Shaping a Minibinder for a SnoaL-like Protein

The surface this binder covers consists of a helix, a short stretch of strand and a proline-rich loop on a SnoaL-like domain-containing protein from Burkholderiaceae. The binder has 64 residues and meets this surface with its first and third helices.

Target sequence: MTLDEFTALHEISQTKYRYLRAVDTQDWELLRSCFTDDASVWYNQGKFTAEGPDNIIARLKAWFLPVVYSSHIALQPEIELTGPDTAKGTWRLQDIVHFKGPVPDPVRNLTGGEEITGAGYYYDDYRCVNGQWKIARTGYVRLFEQIARRAGRGDVEVKGVDERGVIKAA

Starting binder sequence: SKPELDKLLQKIVDAAEDGDKEAFKDALAEFKEALDEDDDDDDDDDFFKSAYRAAQFYMEFNFN

Backbone model:
């Protein structure tokens, strides 16, 4: 494996990490910068799809409107360089998401107050564009998930911390 | 149509990001009208119906 190939693997991983951070911080400009101009997504076994970065962002923004907190972690990448400017990656996925209202998700019937935890795999296609590795296609399948429905429970409290470190209620 | 719904969804999201109540209300009304005219019963249709519910919730808790 050459130094250039190691550098490509590193840069691909950095793009994936920025993508995940952008989702969890709802940084839509950063998220857009992670995609190629012709990118597509197929989330949740294909139940959430979008073609092109504008549509991807719009649909994700809509899904995240009622999201209070989220953490998406991808680990243990298996990245294959498939050409001088192309690659594929498989990542283990673990996530936790908290909601305070309904989301555009017809499968899960999310009405507010839920916590989703789950695990699965990302399957990504990457392309190098003007010296920058970007996501050309990303999607995931879930192996399992747990949905905790918290309406009426008094023994579980979800708290966030603002940019000043002040704890606030969700 | 699906392309129209995606454009209106973008308007809703942009208005939410800007904190613009009137733009949000207007975009949501247009989205509802376009959604009612779309008679397809596919996976995208279910997504857009769910998006309308989520946007209604957003308006009630952030602008009312």

Every structure and outcome here is computed, with nothing measured in a laboratory. Each design mutates the current lead, the best binder so far, and is compared with it.

Is the F57W variant better, worse or the same as the starting binder? Prediction: Far better. On the third helix, Phe57 rests against the target's Lys100, Gly101 and Pro102. Tryptophan keeps these partners and also reaches target Pro66, so its larger ring probably helps by spanning two loops. This design becomes the current lead.

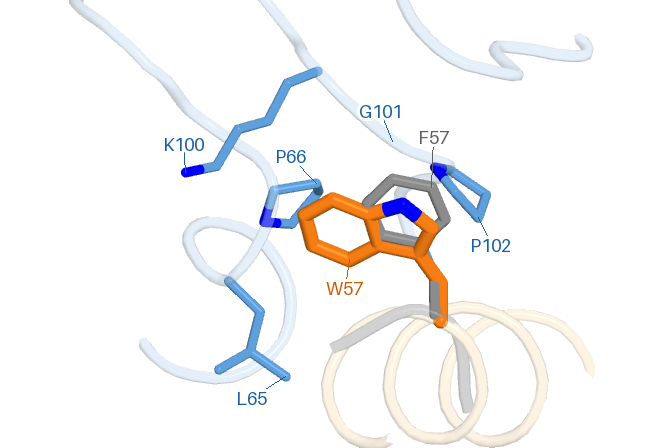
F57W near target Pro66, Lys100 and Pro102, with the old side chain gray, the new one orange and target residues blue. Only one of the repeated predictions is pictured each time, with dashes for its possible hydrogen bonds; the description keeps to bonds found in a majority of the models.

Is Y58L bad news for binding? Prediction: Yes, very bad news. Both Tyr58 and its replacement lie against target Leu65, so the contacts alone do not explain the drop. The broad aromatic ring may cover that patch better. Tyr58 stays.

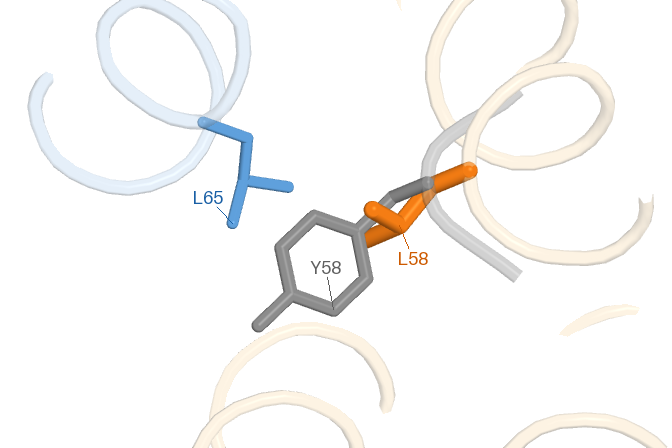
Y58L beside target Leu65.

Would D14N, D43N and F47W make binding worse or better? Prediction: Better. Trp47 keeps the phenylalanine's contacts with target Phe48, Arg59 and Pro104 and adds a hydrogen bond to that proline's backbone. Asn14 gives up a salt bridge to target Lys61, while position 43 has no stable partner before or after. The tryptophan is a plausible contributor, though its effect is not isolated. All three carry forward.

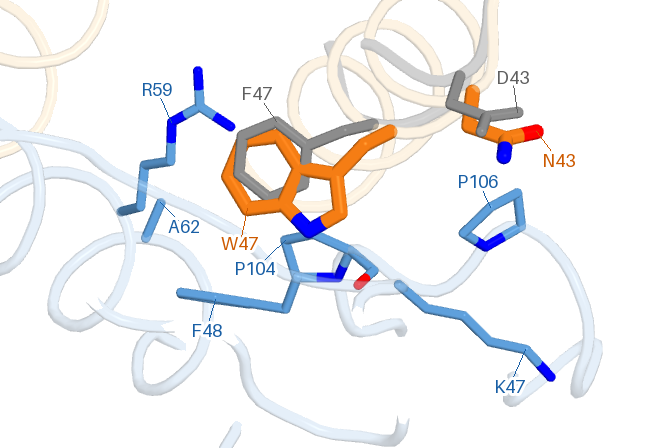
F47W and D43N near target Phe48, Arg59 and Pro104.

Should E17D and F61E go into the next round? Prediction: Yes; they seem to boost binding. The shorter Asp17 preserves the first helix's salt bridge to target Lys61, and binder position 61 makes no lasting contact in either form. The contacts offer no clear reason for the gain. Both join the current lead.

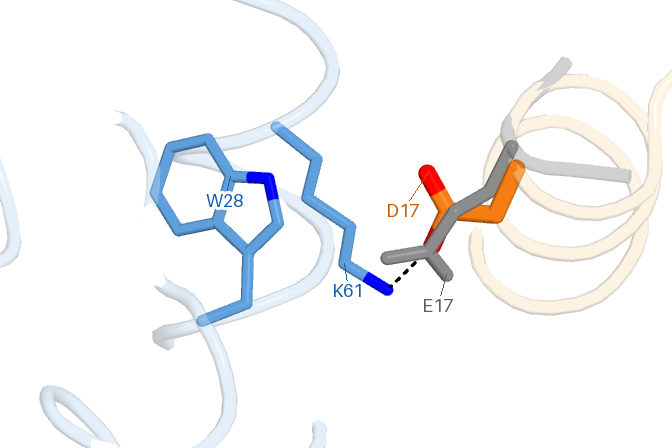
E17D with target Trp28 and Lys61.

Gain, loss or no change from L9F, A54H and Y58F? Prediction: A large loss. The binder can no longer be placed reliably. Previously, Leu9 met target Arg59 and Ala62, Ala54 met target Val103 and Pro104, and Tyr58 met target Leu65. Rings at 9 and 54 may crowd the interface, but the missing tyrosine hydroxyl could also matter. None is kept.

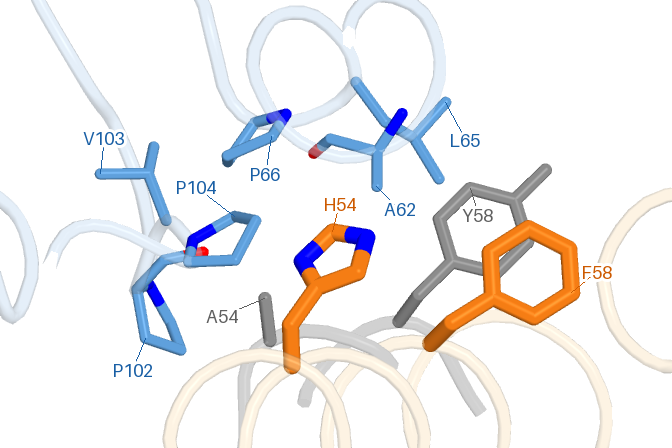
A54H and Y58F near target Leu65, Val103 and Pro104.

Is the variant with A16L, D46E and A51R better, worse or the same as the current lead? Prediction: Far worse. Where Ala51 touched target Pro104, arginine hydrogen-bonds to the backbone of target Ala62 and Trp63. Leu16 and Glu46 only graze the target. Meanwhile, the first helix loses contacts with target Asn55 and Ala58, suggesting that added bulk displaces it. The design is set aside.

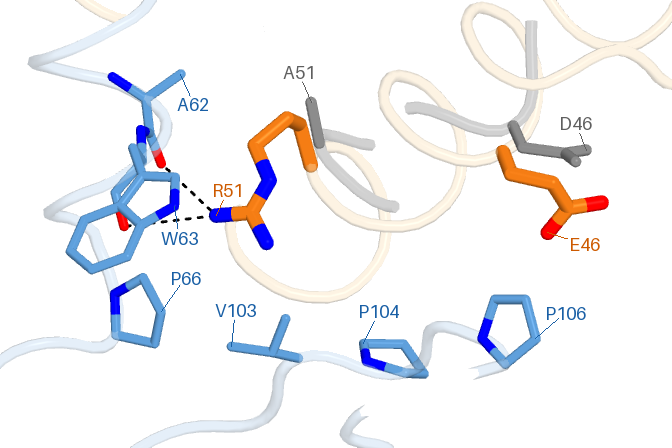
A51R and D46E near target Ala62, Trp63, Pro104 and Pro106.

Are D46E and R53K bad news for binding? Prediction: Neither good nor bad. Both swaps conserve charge, with position 46 still resting on target Pro106 and position 53 still skimming target Pro102. The current lead stands.

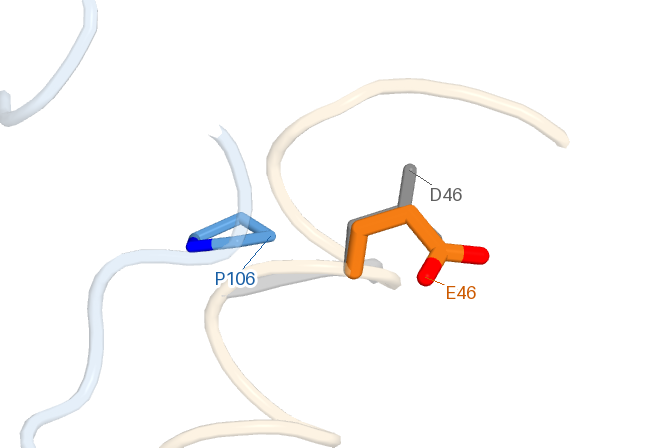
D46E beside target Pro106.

Would D17P and W47Y weaken or strengthen binding? Prediction: Weaken it. Proline removes the salt bridge to target Lys61 and may distort the first helix. Tyr47 retains the tryptophan's packing partners without its hydrogen bond, and binder Asp44 loses its pairing with target Arg59. Neither mutation is kept.

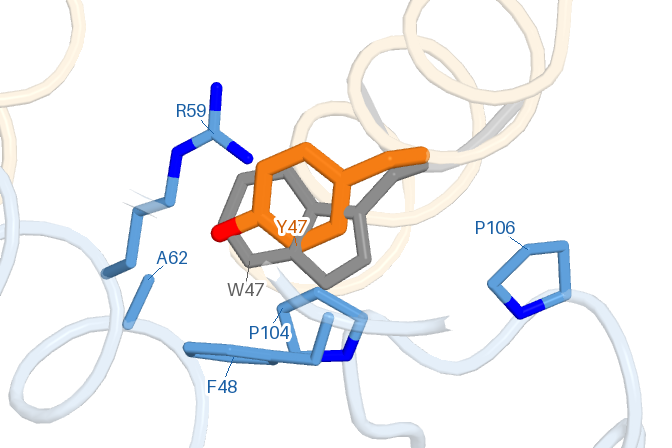
W47Y among target Phe48, Arg59 and Pro104.

Should Q10R, D44V and W47L go forward? Prediction: No; they seem to undermine binding severely. Arg10 reproduces the glutamine's contacts, but Val44 cannot form the aspartate's salt bridge to target Arg59, and Leu47 no longer reaches target Pro104. Those two losses on the third helix are the likelier causes.

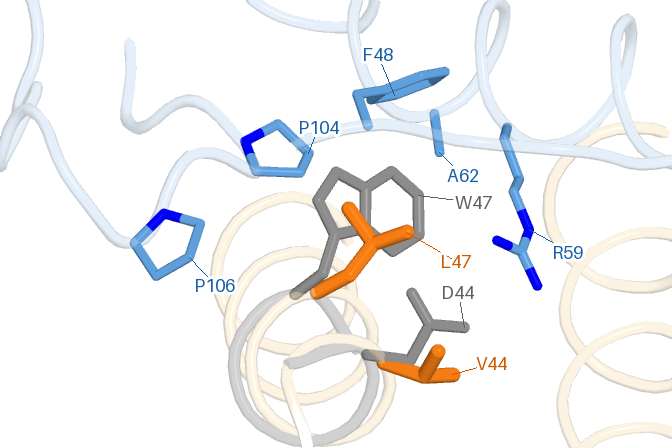
W47L and D44V near target Phe48, Arg59 and Pro104.

Gain, loss or no change from S50G? Prediction: Essentially no change. Ser50 sits against target Pro104 and hydrogen-bonds to the backbone of target Asp105, whereas glycine merely brushes the proline. The serine's contacts appear dispensable, but the current lead stays as it is.

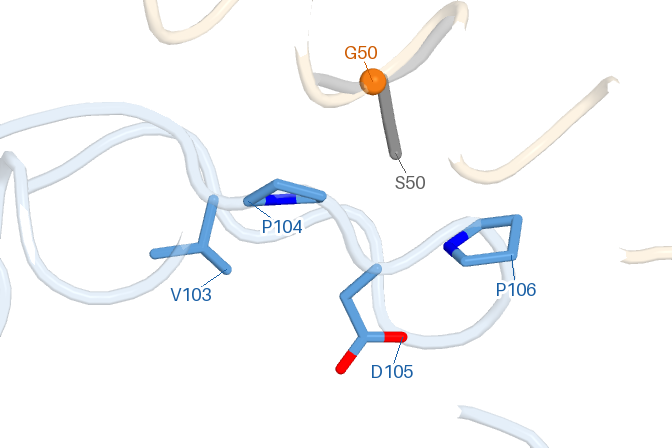
S50G beside target Pro104 and Asp105.

Is the variant with D46K and S50G better, worse or the same? Prediction: Better. Lys46 keeps the aspartate's contact with target Pro106, which binder Asn43 now also meets. Gly50 again sheds the serine's contacts, and Trp47 loses its hydrogen bond. Since S50G alone is neutral, the gain points to D46K, alone or together with glycine. Lysine may ease repulsion in this very acidic stretch of the binder. Both carry forward.

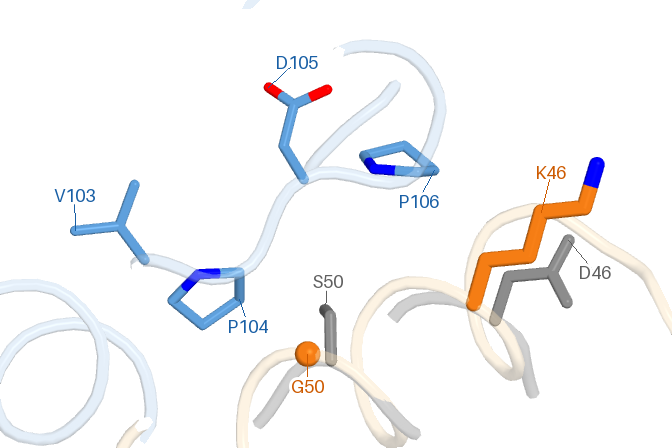
S50G and D46K along target Pro104, Asp105 and Pro106.

Are L9W, A51L and Y58I bad news for binding? Prediction: Yes, very bad news. No dependable binding arrangement emerges. Larger side chains may not fit where Leu9 met the target's helix and Ala51 met its Pro104, and the ring against target Leu65 is gone too. All three are dropped.

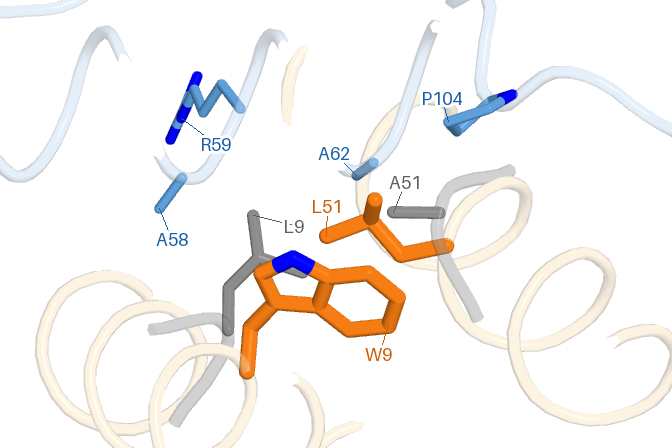
L9W and A51L near target Arg59, Ala62 and Pro104.

Would Q10T, D26K and D44E make binding worse or better? Prediction: Better. Thr10 gives up the glutamine's hydrogen bond to target Asn55 and most of its packing, and position 26, on the second helix, remains without a steady partner. The longer Glu44 keeps the salt bridge to target Arg59, while Trp47 gains contact with target Trp63. That aromatic contact may help, though no single mutation can be credited. All three enter the current lead.

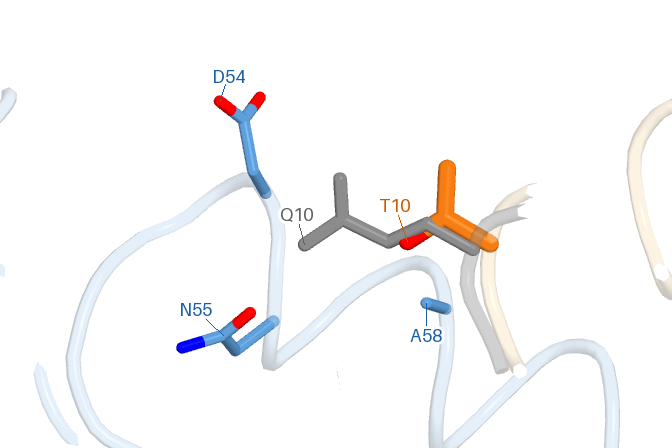
Q10T beside target Asp54, Asn55 and Ala58.

Should D6G, K46E and F48W be adopted? Prediction: No; they seem to weaken binding greatly. Glycine erases Asp6's contact with target Asn55 and its salt bridge to target Arg59, and may loosen the first helix. Glu46 and Trp48 still meet target Pro106 and Arg59 respectively, though the restored negative charge or extra bulk could also hurt.

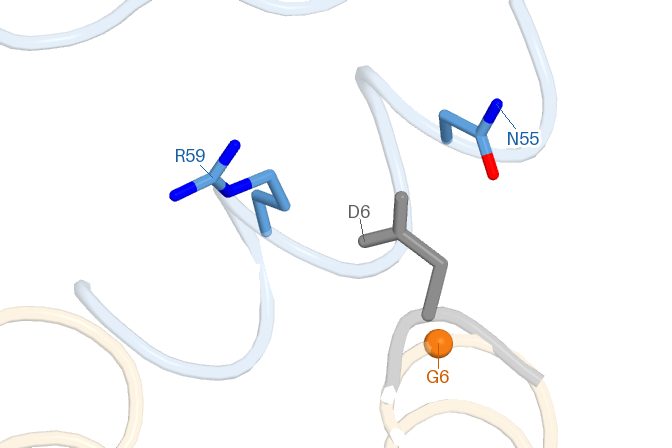
D6G beside target Asn55 and Arg59.

Gain, loss or no change from V13T, D17Q and E61D? Prediction: Loss. Thr13 brings a hydroxyl into a nonpolar contact and loses the valine's hold on target Ala58. Gln17 reduces the salt bridge with target Lys61 to a hydrogen bond. A new salt bridge from Asp61 to target Lys100 apparently fails to compensate, and the current lead stands.

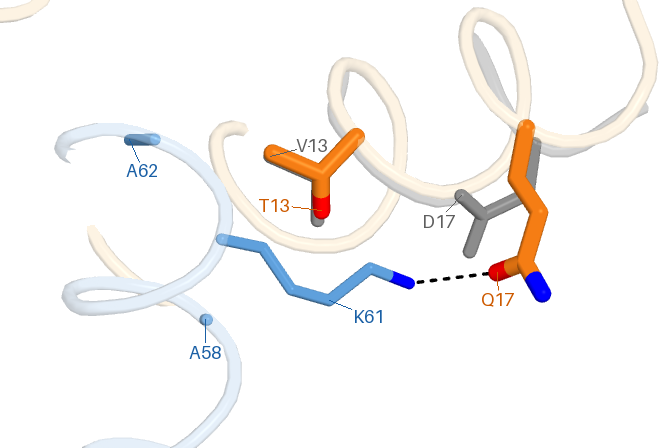
V13T and D17Q facing target Ala58, Lys61 and Ala62.

Is the variant with D6E and K46F better, worse or the same? Prediction: Far worse. Glu6 still engages target Asn55 and Arg59, and Phe46 still lies on target Pro106. However, Asn43 loses target Pro106 and Trp47 loses target Trp63, hinting at a shifted fit that only partly explains so large a drop. Neither is kept.

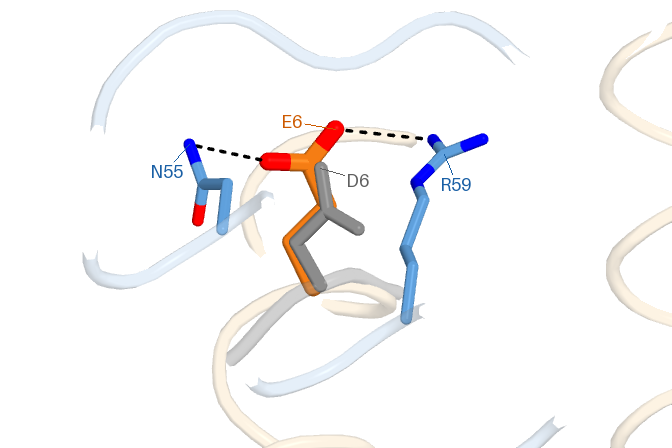
D6E beside target Asn55 and Arg59.

Are E44V and R53E bad news for binding? Prediction: Yes, bad news. Valine at 44 again removes the salt bridge to target Arg59, and Trp47 parts from target Trp63. Position 53 hardly reaches target Pro102 either way, making the lost charge pair the likelier cause. Both are discarded.

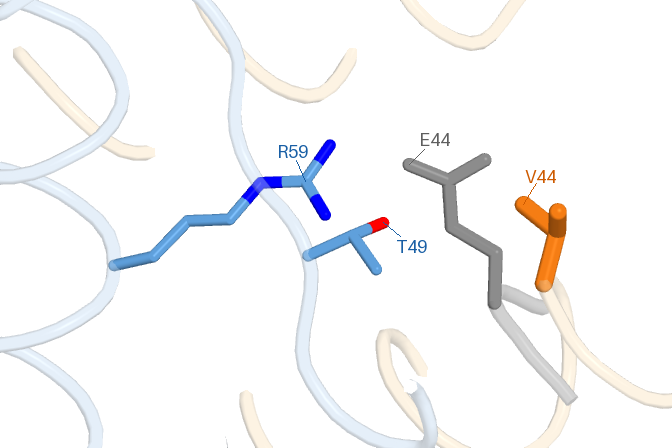
E44V near target Thr49 and Arg59.

Would W47V, A54I and W57L make binding worse or better? Prediction: Far worse. The binder has no convincing placement on the target. Smaller side chains probably cannot replace two tryptophans that each span separate target segments, and isoleucine may crowd the spot where Ala54 made only light contact. The current lead is unchanged.

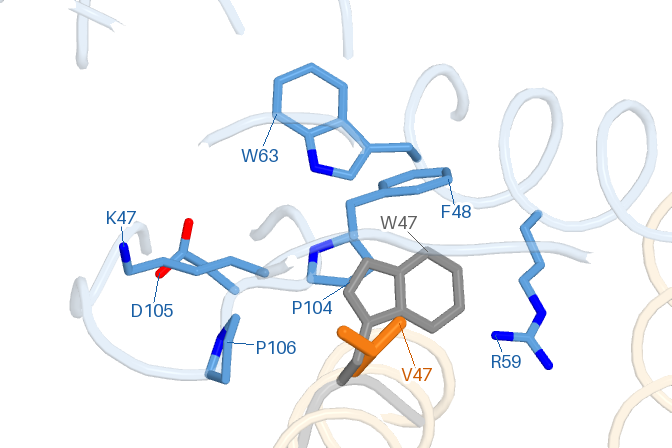
W47V laid onto the earlier design's pose, near target Phe48, Arg59, Trp63 and Pro104.

Should T10V and N43S be adopted? Prediction: No; they seem to undermine binding. Val10 sits more fully against target Ala58 than threonine does, but the shorter Ser43 nearly loses target Pro106, and Trp47 loses target Trp63. These losses may outweigh the added packing.

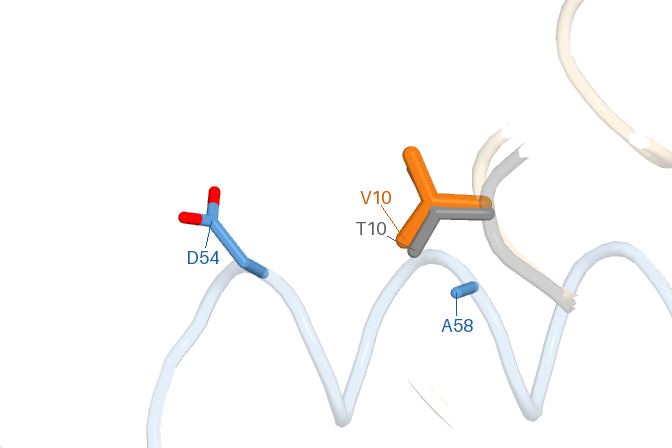
T10V beside target Asp54 and Ala58.

The best design overall carries Q10T, D14N, E17D, D26K, D43N, D44E, D46K, F47W, S50G, F57W and F61E. It is predicted to bind far better than the start, with a confidently modelled interface.

Final binder sequence: SKPELDKLLTKIVNAADDGDKEAFKKALAEFKEALDEDDDDDNEDKWFKGAYRAAQWYMEENFN

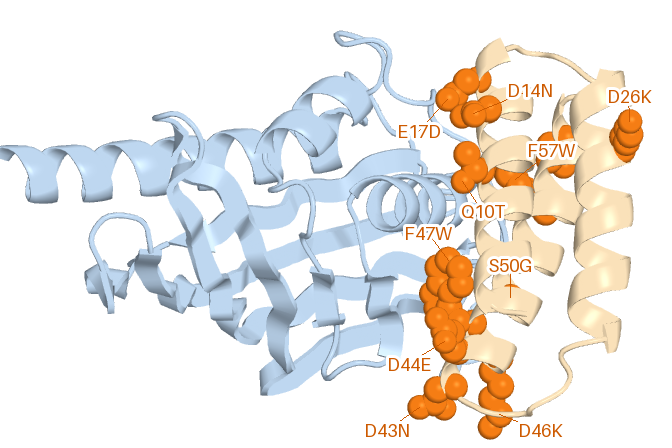
The whole final complex, with the target pale blue, the binder pale orange and side chains that differ from the start as orange spheres.

Against this target, the predictions favor large aromatic side chains on the binder's third helix. Trp57, the clearest single gain, spans target Pro66 and the Lys100 to Pro102 loop. Tyr58 covers target Leu65, and Trp47 sits among target Phe48, Arg59, Trp63 and Pro104. They also favor acids facing the target helix's positive charges, with Asp6 and Glu44 at its Arg59 and Asp17 at its Lys61. Binder Leu9, Val13 and Phe48 supply nonpolar packing along that helix, while Asn43 and Lys46 meet target Pro106.

The predictions disfavor replacing the aromatics at 47, 57 and 58 with aliphatic side chains, removing those three acids, or adding bulk at binder positions 9, 51 and 54. Apart from Y58L, these warnings come from combined mutations, so each position's share remains uncertain.